The target is a CENP-V/GFA domain-containing protein from Alphaproteobacteria, possibly a single domain of it: MKIEGGCYCKGVRYRAEGEPIMRAECYCRECQYITGGGNLMMIAMPSSGFEITKGAVKDYKRADLPNGVTRQFCPECGTHLFTRAPGFDIAVIIKLGTLDDLSLYGKADSANYVCDAQPYHRLPDDMPRFQKWMHD

The starting design is a 79-residue minibinder: GKEEERKLMIKIIREAAYFVLLPPDSDKMFSEDEQRFFINILKRIAKDKGLSTDLINEVEEEMKKLTKAEFFKYLESLK

Predicted starting complex, target first:
Amino acid sequence: MKIEGGCYCKGVRYRAEGEPIMRAECYCRECQYITGGGNLMMIAMPSSGFEITKGAVKDYKRADLPNGVTRQFCPECGTHLFTRAPGFDIAVIIKLGTLDDLSLYGKADSANYVCDAQPYHRLPDDMPRFQKWMHD
Amino acid sequence: GKEEERKLMIKIIREAAYFVLLPPDSDKMFSEDEQRFFINILKRIAKDKGLSTDLINEVEEEMKKLTKAEFFKYLESLK
């Protein structure tokens, strides 16, 4: 699979090539902040096939979480593009909305952190639901 | 060689487990959904890197019969 994408202002561009590792929906509180109350839809691609082709991201990592993820976003328009998980360097997590061709996403493998879902969320009925990230 | 490929696969399995699965302090078994999802991730990574799935199949068999705590201990014992 070959993915190309970027931020809303087009100042950051990327490509990702390889076998998709996973597709997920996440309802955690951090994802609610990032999306303005929604869920976050993501696709994990092999890091070996990933390249930023234009511009640069800015990093944010919570200082109070030593094993927390690094969130990467466009410094000009604020579009969140990537998440990097410590200890899982073989994958880059790409935010669905940044893909040029959204039809490449297809369907998520799971809905995650449903324990944080709000009454206004409409959880999917056609995939496994996990209370936390990929478990319970 | 085979030894280098095995070491890489062990590293991948451990990294994916700590990213995807619960911390190793539970006496519960993995659900079928948790097992299937984890094993599918490993197989996709192996496919992308051109690696054998033999160790993944062994891990799957152990995962069916170990508690979560025992499984993480098993993963740390791999060599």

The site combines strands and loops of the target. Strand residues Ile21, Met22 and Ile93 join loop residues Ala85, Phe88 and Ile90 in a hydrophobic surface. A loop stretch from Pro128 to Asp136 adds Phe130, Trp133, Met134 and His135, while Glu19, Asp109 and Asp136 bring negative charge.

The binder meets this site mainly with its first two helices. Each variant below carries one substitution and is compared with the running best, which is initially the starting design. All structures and all effects on binding are computed estimates, not measurements.

## Substitution D33N

Variant D33N has a predicted affinity similar to that of the running best. Binder Asp33, in helix 2, rests against target Pro128 and Phe130, and the similarly sized asparagine does the same. Next door, binder Glu34 is no longer close to the like charge of target Asp136, but no benefit follows. The charge at position 33 appears dispensable, and the starting design stays.

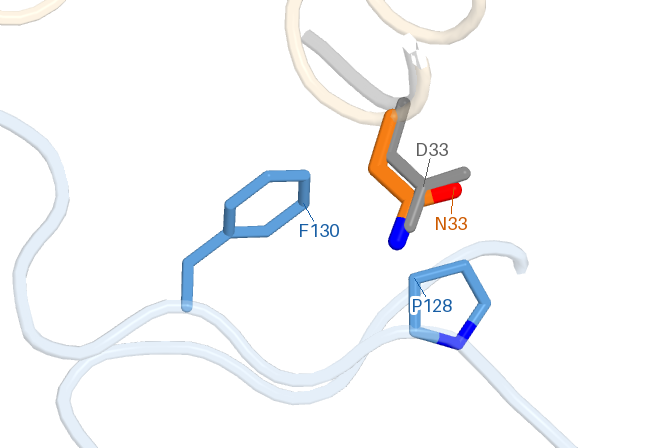
D33N beside target Pro128 and Phe130, with the old side chain in gray, the new one in orange and target residues in blue. In every panel, a dashed line is a polar contact in that particular model; the text goes by what most predictions agree on, which may be fewer bonds.

## Substitution D33Y

D33Y is predicted to weaken binding. The tyrosine keeps the contacts with target Pro128 and Phe130 and adds a hydrogen bond to the backbone of target Asp109.

Elsewhere, binder Val20 loses target Met134, and binder Glu34 loses both target Phe130 and its hydrogen bond to the Asp136 backbone. Binder Glu15 gains contacts with target Phe88 and the Asp89 backbone, but comes near that aspartate's negative charge. The bulky ring seems to shift the interface at a cost that outweighs the new bonds, so Asp33 is kept.

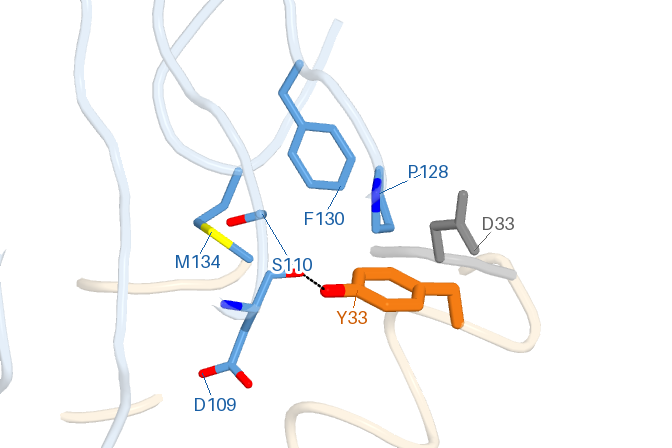
D33Y with target Asp109, Ser110, Pro128, Phe130 and Met134.

## Substitution E34Y

After E34Y, the binder is expected to bind more loosely. Binder Glu34, in helix 2, lies against target Phe130 and His135 and hydrogen-bonds to the backbone of Asp136. The tyrosine variant cannot be placed reliably on the target, so its contacts are unknown. A rigid ring may be a poor replacement for the flexible glutamate, which stays.

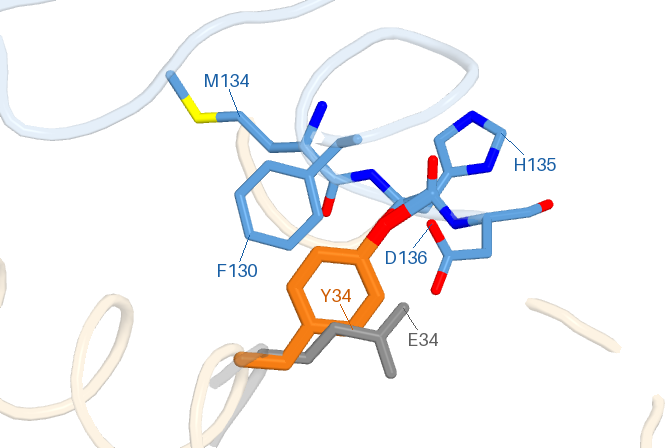
E34Y with target Phe130, Met134, His135 and Asp136.

## Substitution D48M

According to the prediction, the D48M variant binds worse than the running best. Binder Asp48, in helix 2, touches target Glu19 and Pro46 and hydrogen-bonds to the Glu19 backbone. Methionine keeps only the Pro46 contact.

Binder Lys47 also loses its packing and salt bridge with target Glu19, and binder Ile12 leaves target Ile90. A new backbone hydrogen bond from binder Leu21 to target His135 does not make up the difference. Asp48 probably anchors this end of the helix, and it is retained.

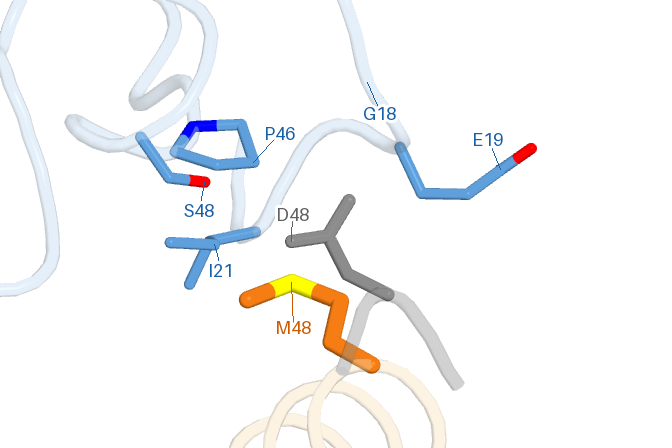
D48M with target Gly18, Glu19, Ile21, Pro46 and Ser48.

## Substitution E34K

Between the running best and the E34K variant, the prediction favors the running best. Reversing the charge looks attractive because binder Glu34 sits near target Asp136, yet the lysine forms no salt bridge there. It lies along target Phe130, Met134 and His135 and bonds to the backbone of Met134 instead of Asp136, while binder Asp33 loses target Phe130. The glutamate's backbone bond may be worth more than relief from repulsion, and Glu34 remains.

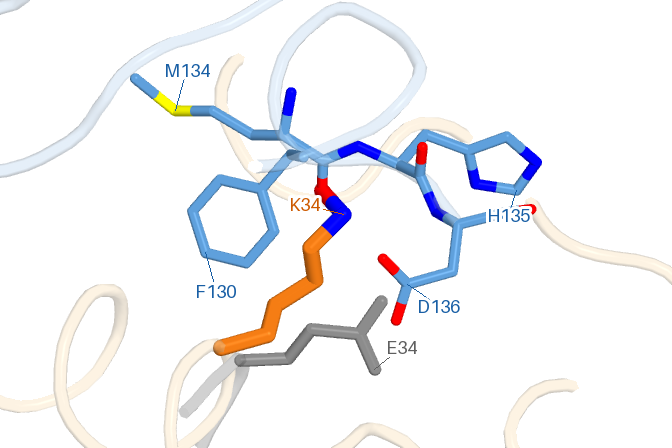
E34K with target Phe130, Met134, His135 and Asp136.

## Substitution A16E

Variant A16E has a far lower predicted affinity than the running best. Binder Ala16, in helix 1, only grazes target Phe88, and the variant has no dependable modelled placement from which to read contacts. A plausible explanation is that a longer, charged side chain has too little room and no polar partner beside this hydrophobic surface. Ala16 is kept.

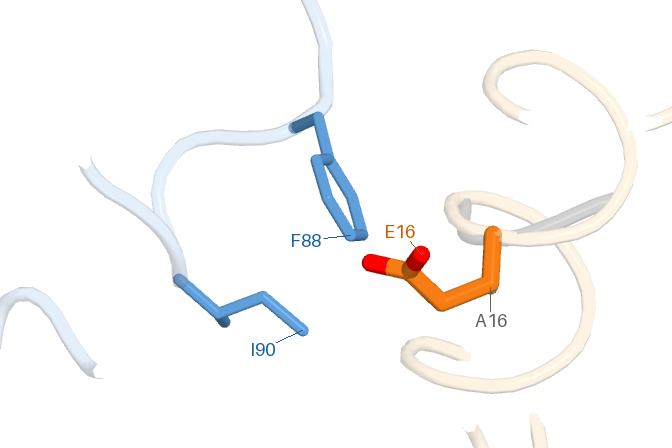
A16E, with the variant laid onto the earlier design's pose, beside target Phe88 and Ile90.

## Substitution R44N

R44N is predicted to strengthen binding. Binder Arg44, in helix 2, touches target Ile21, hydrogen-bonds to its backbone and forms a salt bridge with target Asp109. Asparagine preserves the Ile21 interactions and gives up the salt bridge. Binder Ala16 now settles against target Phe88, while binder Phe37 loses target Met134.

The shorter side chain may make the same backbone bond with less loss of flexibility, or let the helices seat better. R44N is carried forward into the running best.

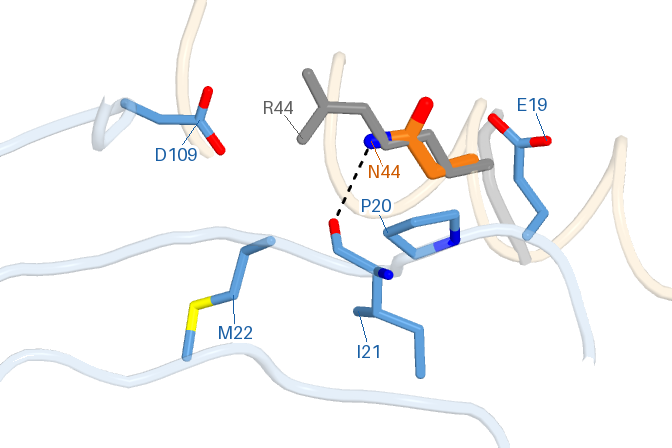
R44N with target Glu19, Pro20, Ile21, Met22 and Asp109.

## Substitution F37L

After F37L, the binder is expected to bind more tightly. In the running best, binder Phe37 in helix 2 contacts target Asp109, Ser110 and Phe130. Leucine keeps Asp109 and Phe130 and lets go of Ser110. The contacts alone do not explain the gain, although a smaller hydrophobic side chain may fit with less strain. F37L joins R44N in the running best.

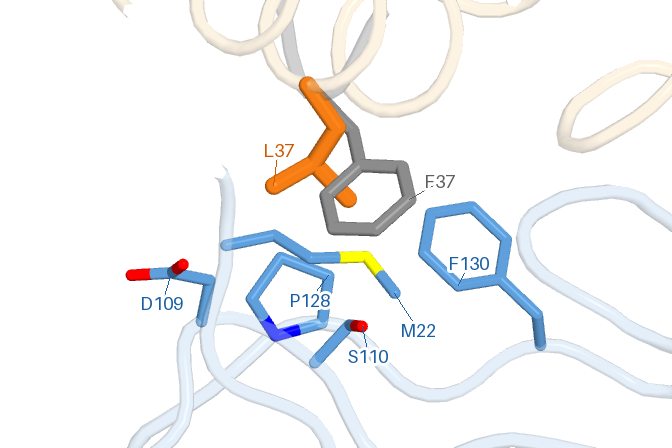
F37L with target Met22, Asp109, Ser110, Pro128 and Phe130.

## Substitution I41F

The prediction has the I41F variant binding far worse than the running best. Binder Ile41, in helix 2, sits against target Met22 and Met134. Phenylalanine keeps Met22, loses Met134 and reaches target Ile21 and Phe88, while binder Ala16 loses its own contact with Phe88. The ring probably crowds the center of the interface, so touching more residues need not mean fitting better. Ile41 stays.

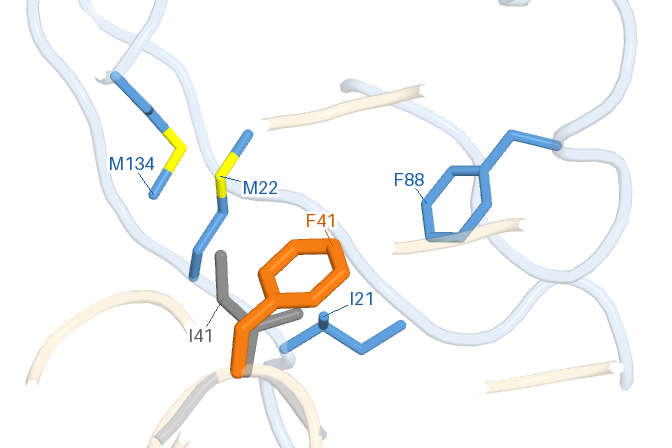
I41F with target Ile21, Met22, Phe88 and Met134.

## Substitution L22H

Of the running best and the L22H variant, neither is the clearly better predicted binder. Binder Leu22, in the loop after helix 1, now only brushes target His135, and histidine finds no lasting contact with the target. Neither side chain appears to contribute much, and the running best is unchanged.

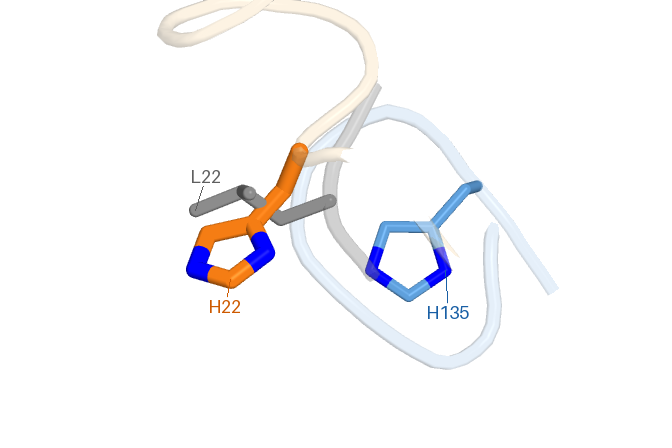
L22H beside target His135.

## Substitution N44H

Variant N44H has a lower predicted affinity than the running best. Histidine still touches target Ile21, and it gains packing and a hydrogen bond with target Glu19. However, it loses the bond to the Ile21 backbone that both arginine and asparagine make from this binder position. That particular bond seems more valuable than its replacement, so Asn44 is retained.

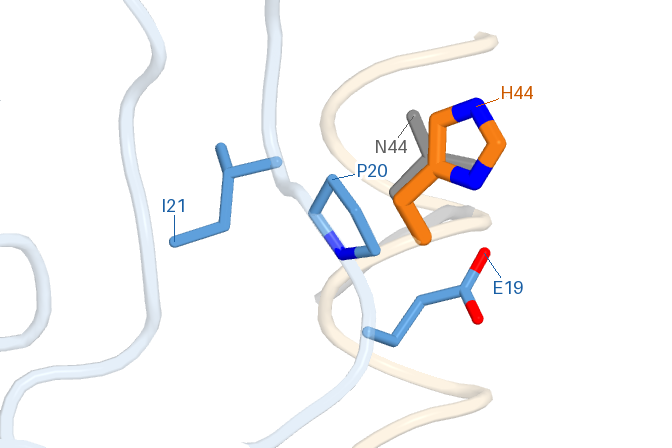
N44H with target Glu19, Pro20 and Ile21.

## Substitution K68L

K68L leaves predicted binding about where it is. Binder Lys68, in helix 4, scarcely reaches target His135, whereas leucine rests against it.

Other contacts rearrange. Binder Val20 gains a backbone-to-backbone hydrogen bond with target Met134, and binder Leu21 and Leu22 meet target Met134 and Trp133, respectively. In exchange, binder Phe19 loses its packing and hydrogen bond with target Trp133, and binder Asp33 loses target Phe130. Gains and losses apparently cancel, and Lys68 stays.

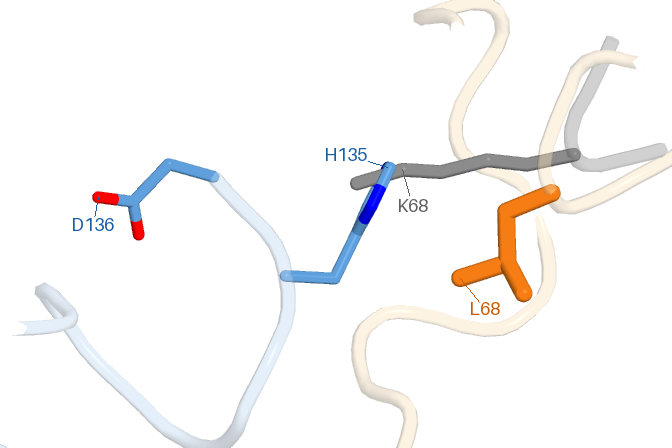
K68L with target His135 and Asp136.

## Substitution P23I

After P23I, the binder is expected to bind much as before. Neither proline nor isoleucine at this binder loop position stays in contact with the target. The neighboring binder Leu22 picks up target Trp133 with no evident benefit, and the substitution is not carried forward.

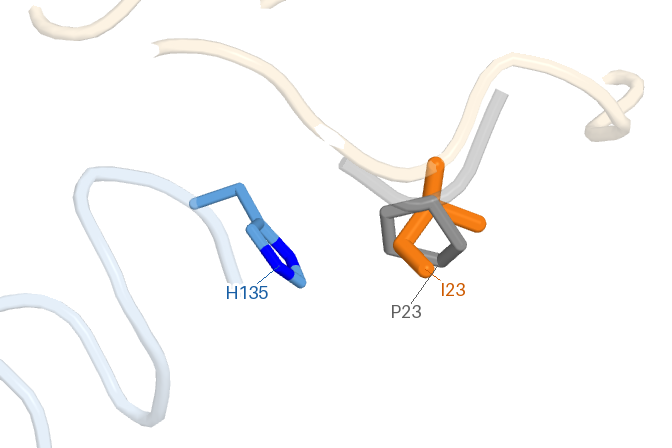
P23I with target His135.

## Substitution D48Y

By the computed estimate, the D48Y variant binds far worse than the running best. Tyrosine keeps target Pro46 and hydrogen-bonds to target Ser48, but it gives up the packing and backbone bond with target Glu19. Binder Ala16 also loses target Phe88. Methionine and tyrosine both forfeit Glu19, which supports the inference that the short aspartate is an anchor. Binder Asp48 remains.

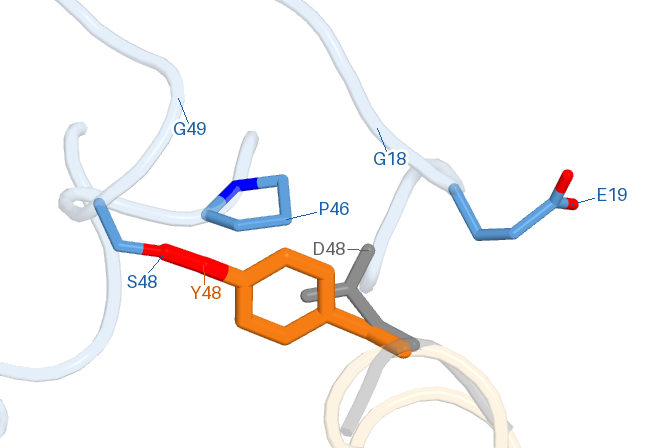
D48Y with target Gly18, Glu19, Pro46, Ser48 and Gly49.

## Substitution L22G

Of the running best and the L22G variant, the better predicted binder is the variant. The glancing contact between binder Leu22 and target His135 gives way to a hydrogen bond from the glycine backbone to that histidine. Glycine can adopt backbone angles that are unfavorable for leucine or histidine, which may let the loop turn toward the target. L22G enters the running best.

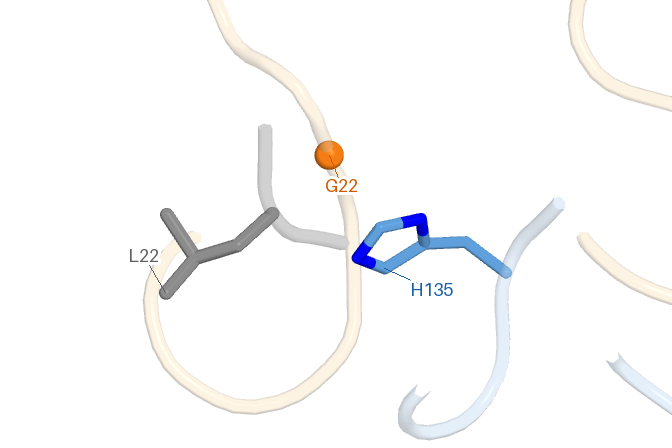
L22G beside target His135.

## Substitution E15A

Variant E15A has about the same predicted affinity as the running best. Binder Glu15, in helix 1, makes only marginal contact with target Gly87, Phe88 and Ile90, and alanine still skims Gly87 and Phe88. The long acidic side chain seems to add little, but removing it brings no clear gain, so Glu15 is kept.

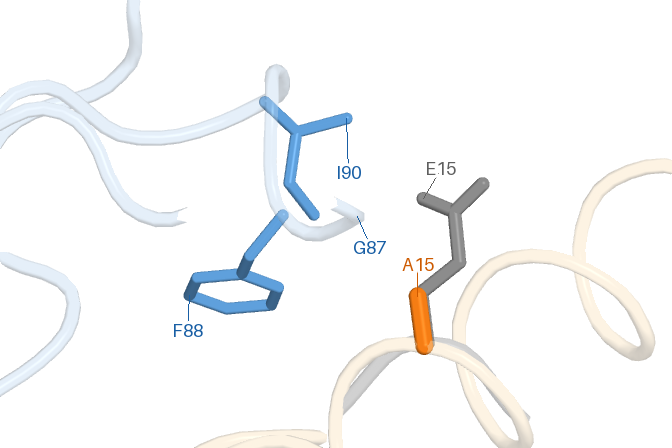
E15A with target Gly87, Phe88 and Ile90.

## The final design and what the target favors

The best design overall carries L22G/F37L/R44N. Its interface is modelled with confidence, and it is predicted to bind far better than the starting design.

Its sequence is: GKEEERKLMIKIIREAAYFVLGPPDSDKMFSEDEQRLFINILKNIAKDKGLSTDLINEVEEEMKKLTKAEFFKYLESLK

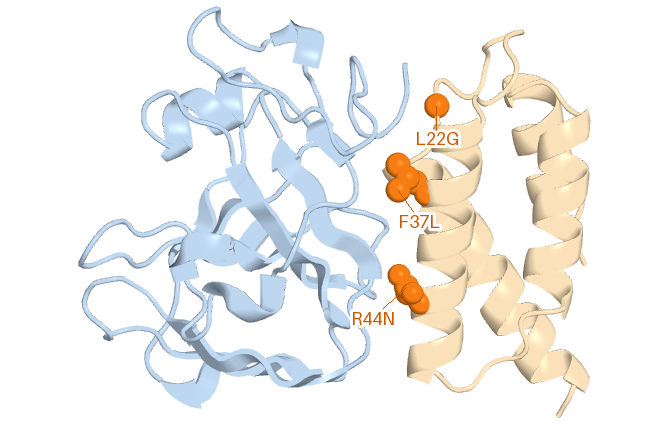
The whole final complex, with the target in pale blue, the binder in pale orange and the side chains that differ from the start as orange spheres.

The predictions favor a hydrophobic center built from side chains of the appropriate size. Binder Phe19 contacts target Met22, Ala85, Phe88, Ile93 and Trp133, supported by binder Ile12, Val20 and Ile45, although no variant tests these positions. Among the tested binder positions, the preferences are a small alanine at 16 against target Phe88, leucine at 37 against target Phe130 and its neighbors, and isoleucine at 41 against target Met22 and Met134.

Around that center, the predictions favor polar side chains that reach the target's backbone: binder Glu34 to target Asp136, binder Asn44 to target Ile21, and binder Asp48 to target Glu19, which also pairs with binder Lys47. In the binder's loop, glycine at 22 is favored, with its own backbone bonding to target His135. Binder positions 15, 23 and 68 tolerate the substitutions tried, and position 33 accepts aspartate or asparagine.

The changes to avoid in the binder, by these predictions, are glutamate at 16, aromatic bulk at 33, 34, 37, 41 or 48, and replacements at 34, 44 or 48 that give up the existing bond to the target's backbone, even when they offer a new hydrogen bond elsewhere.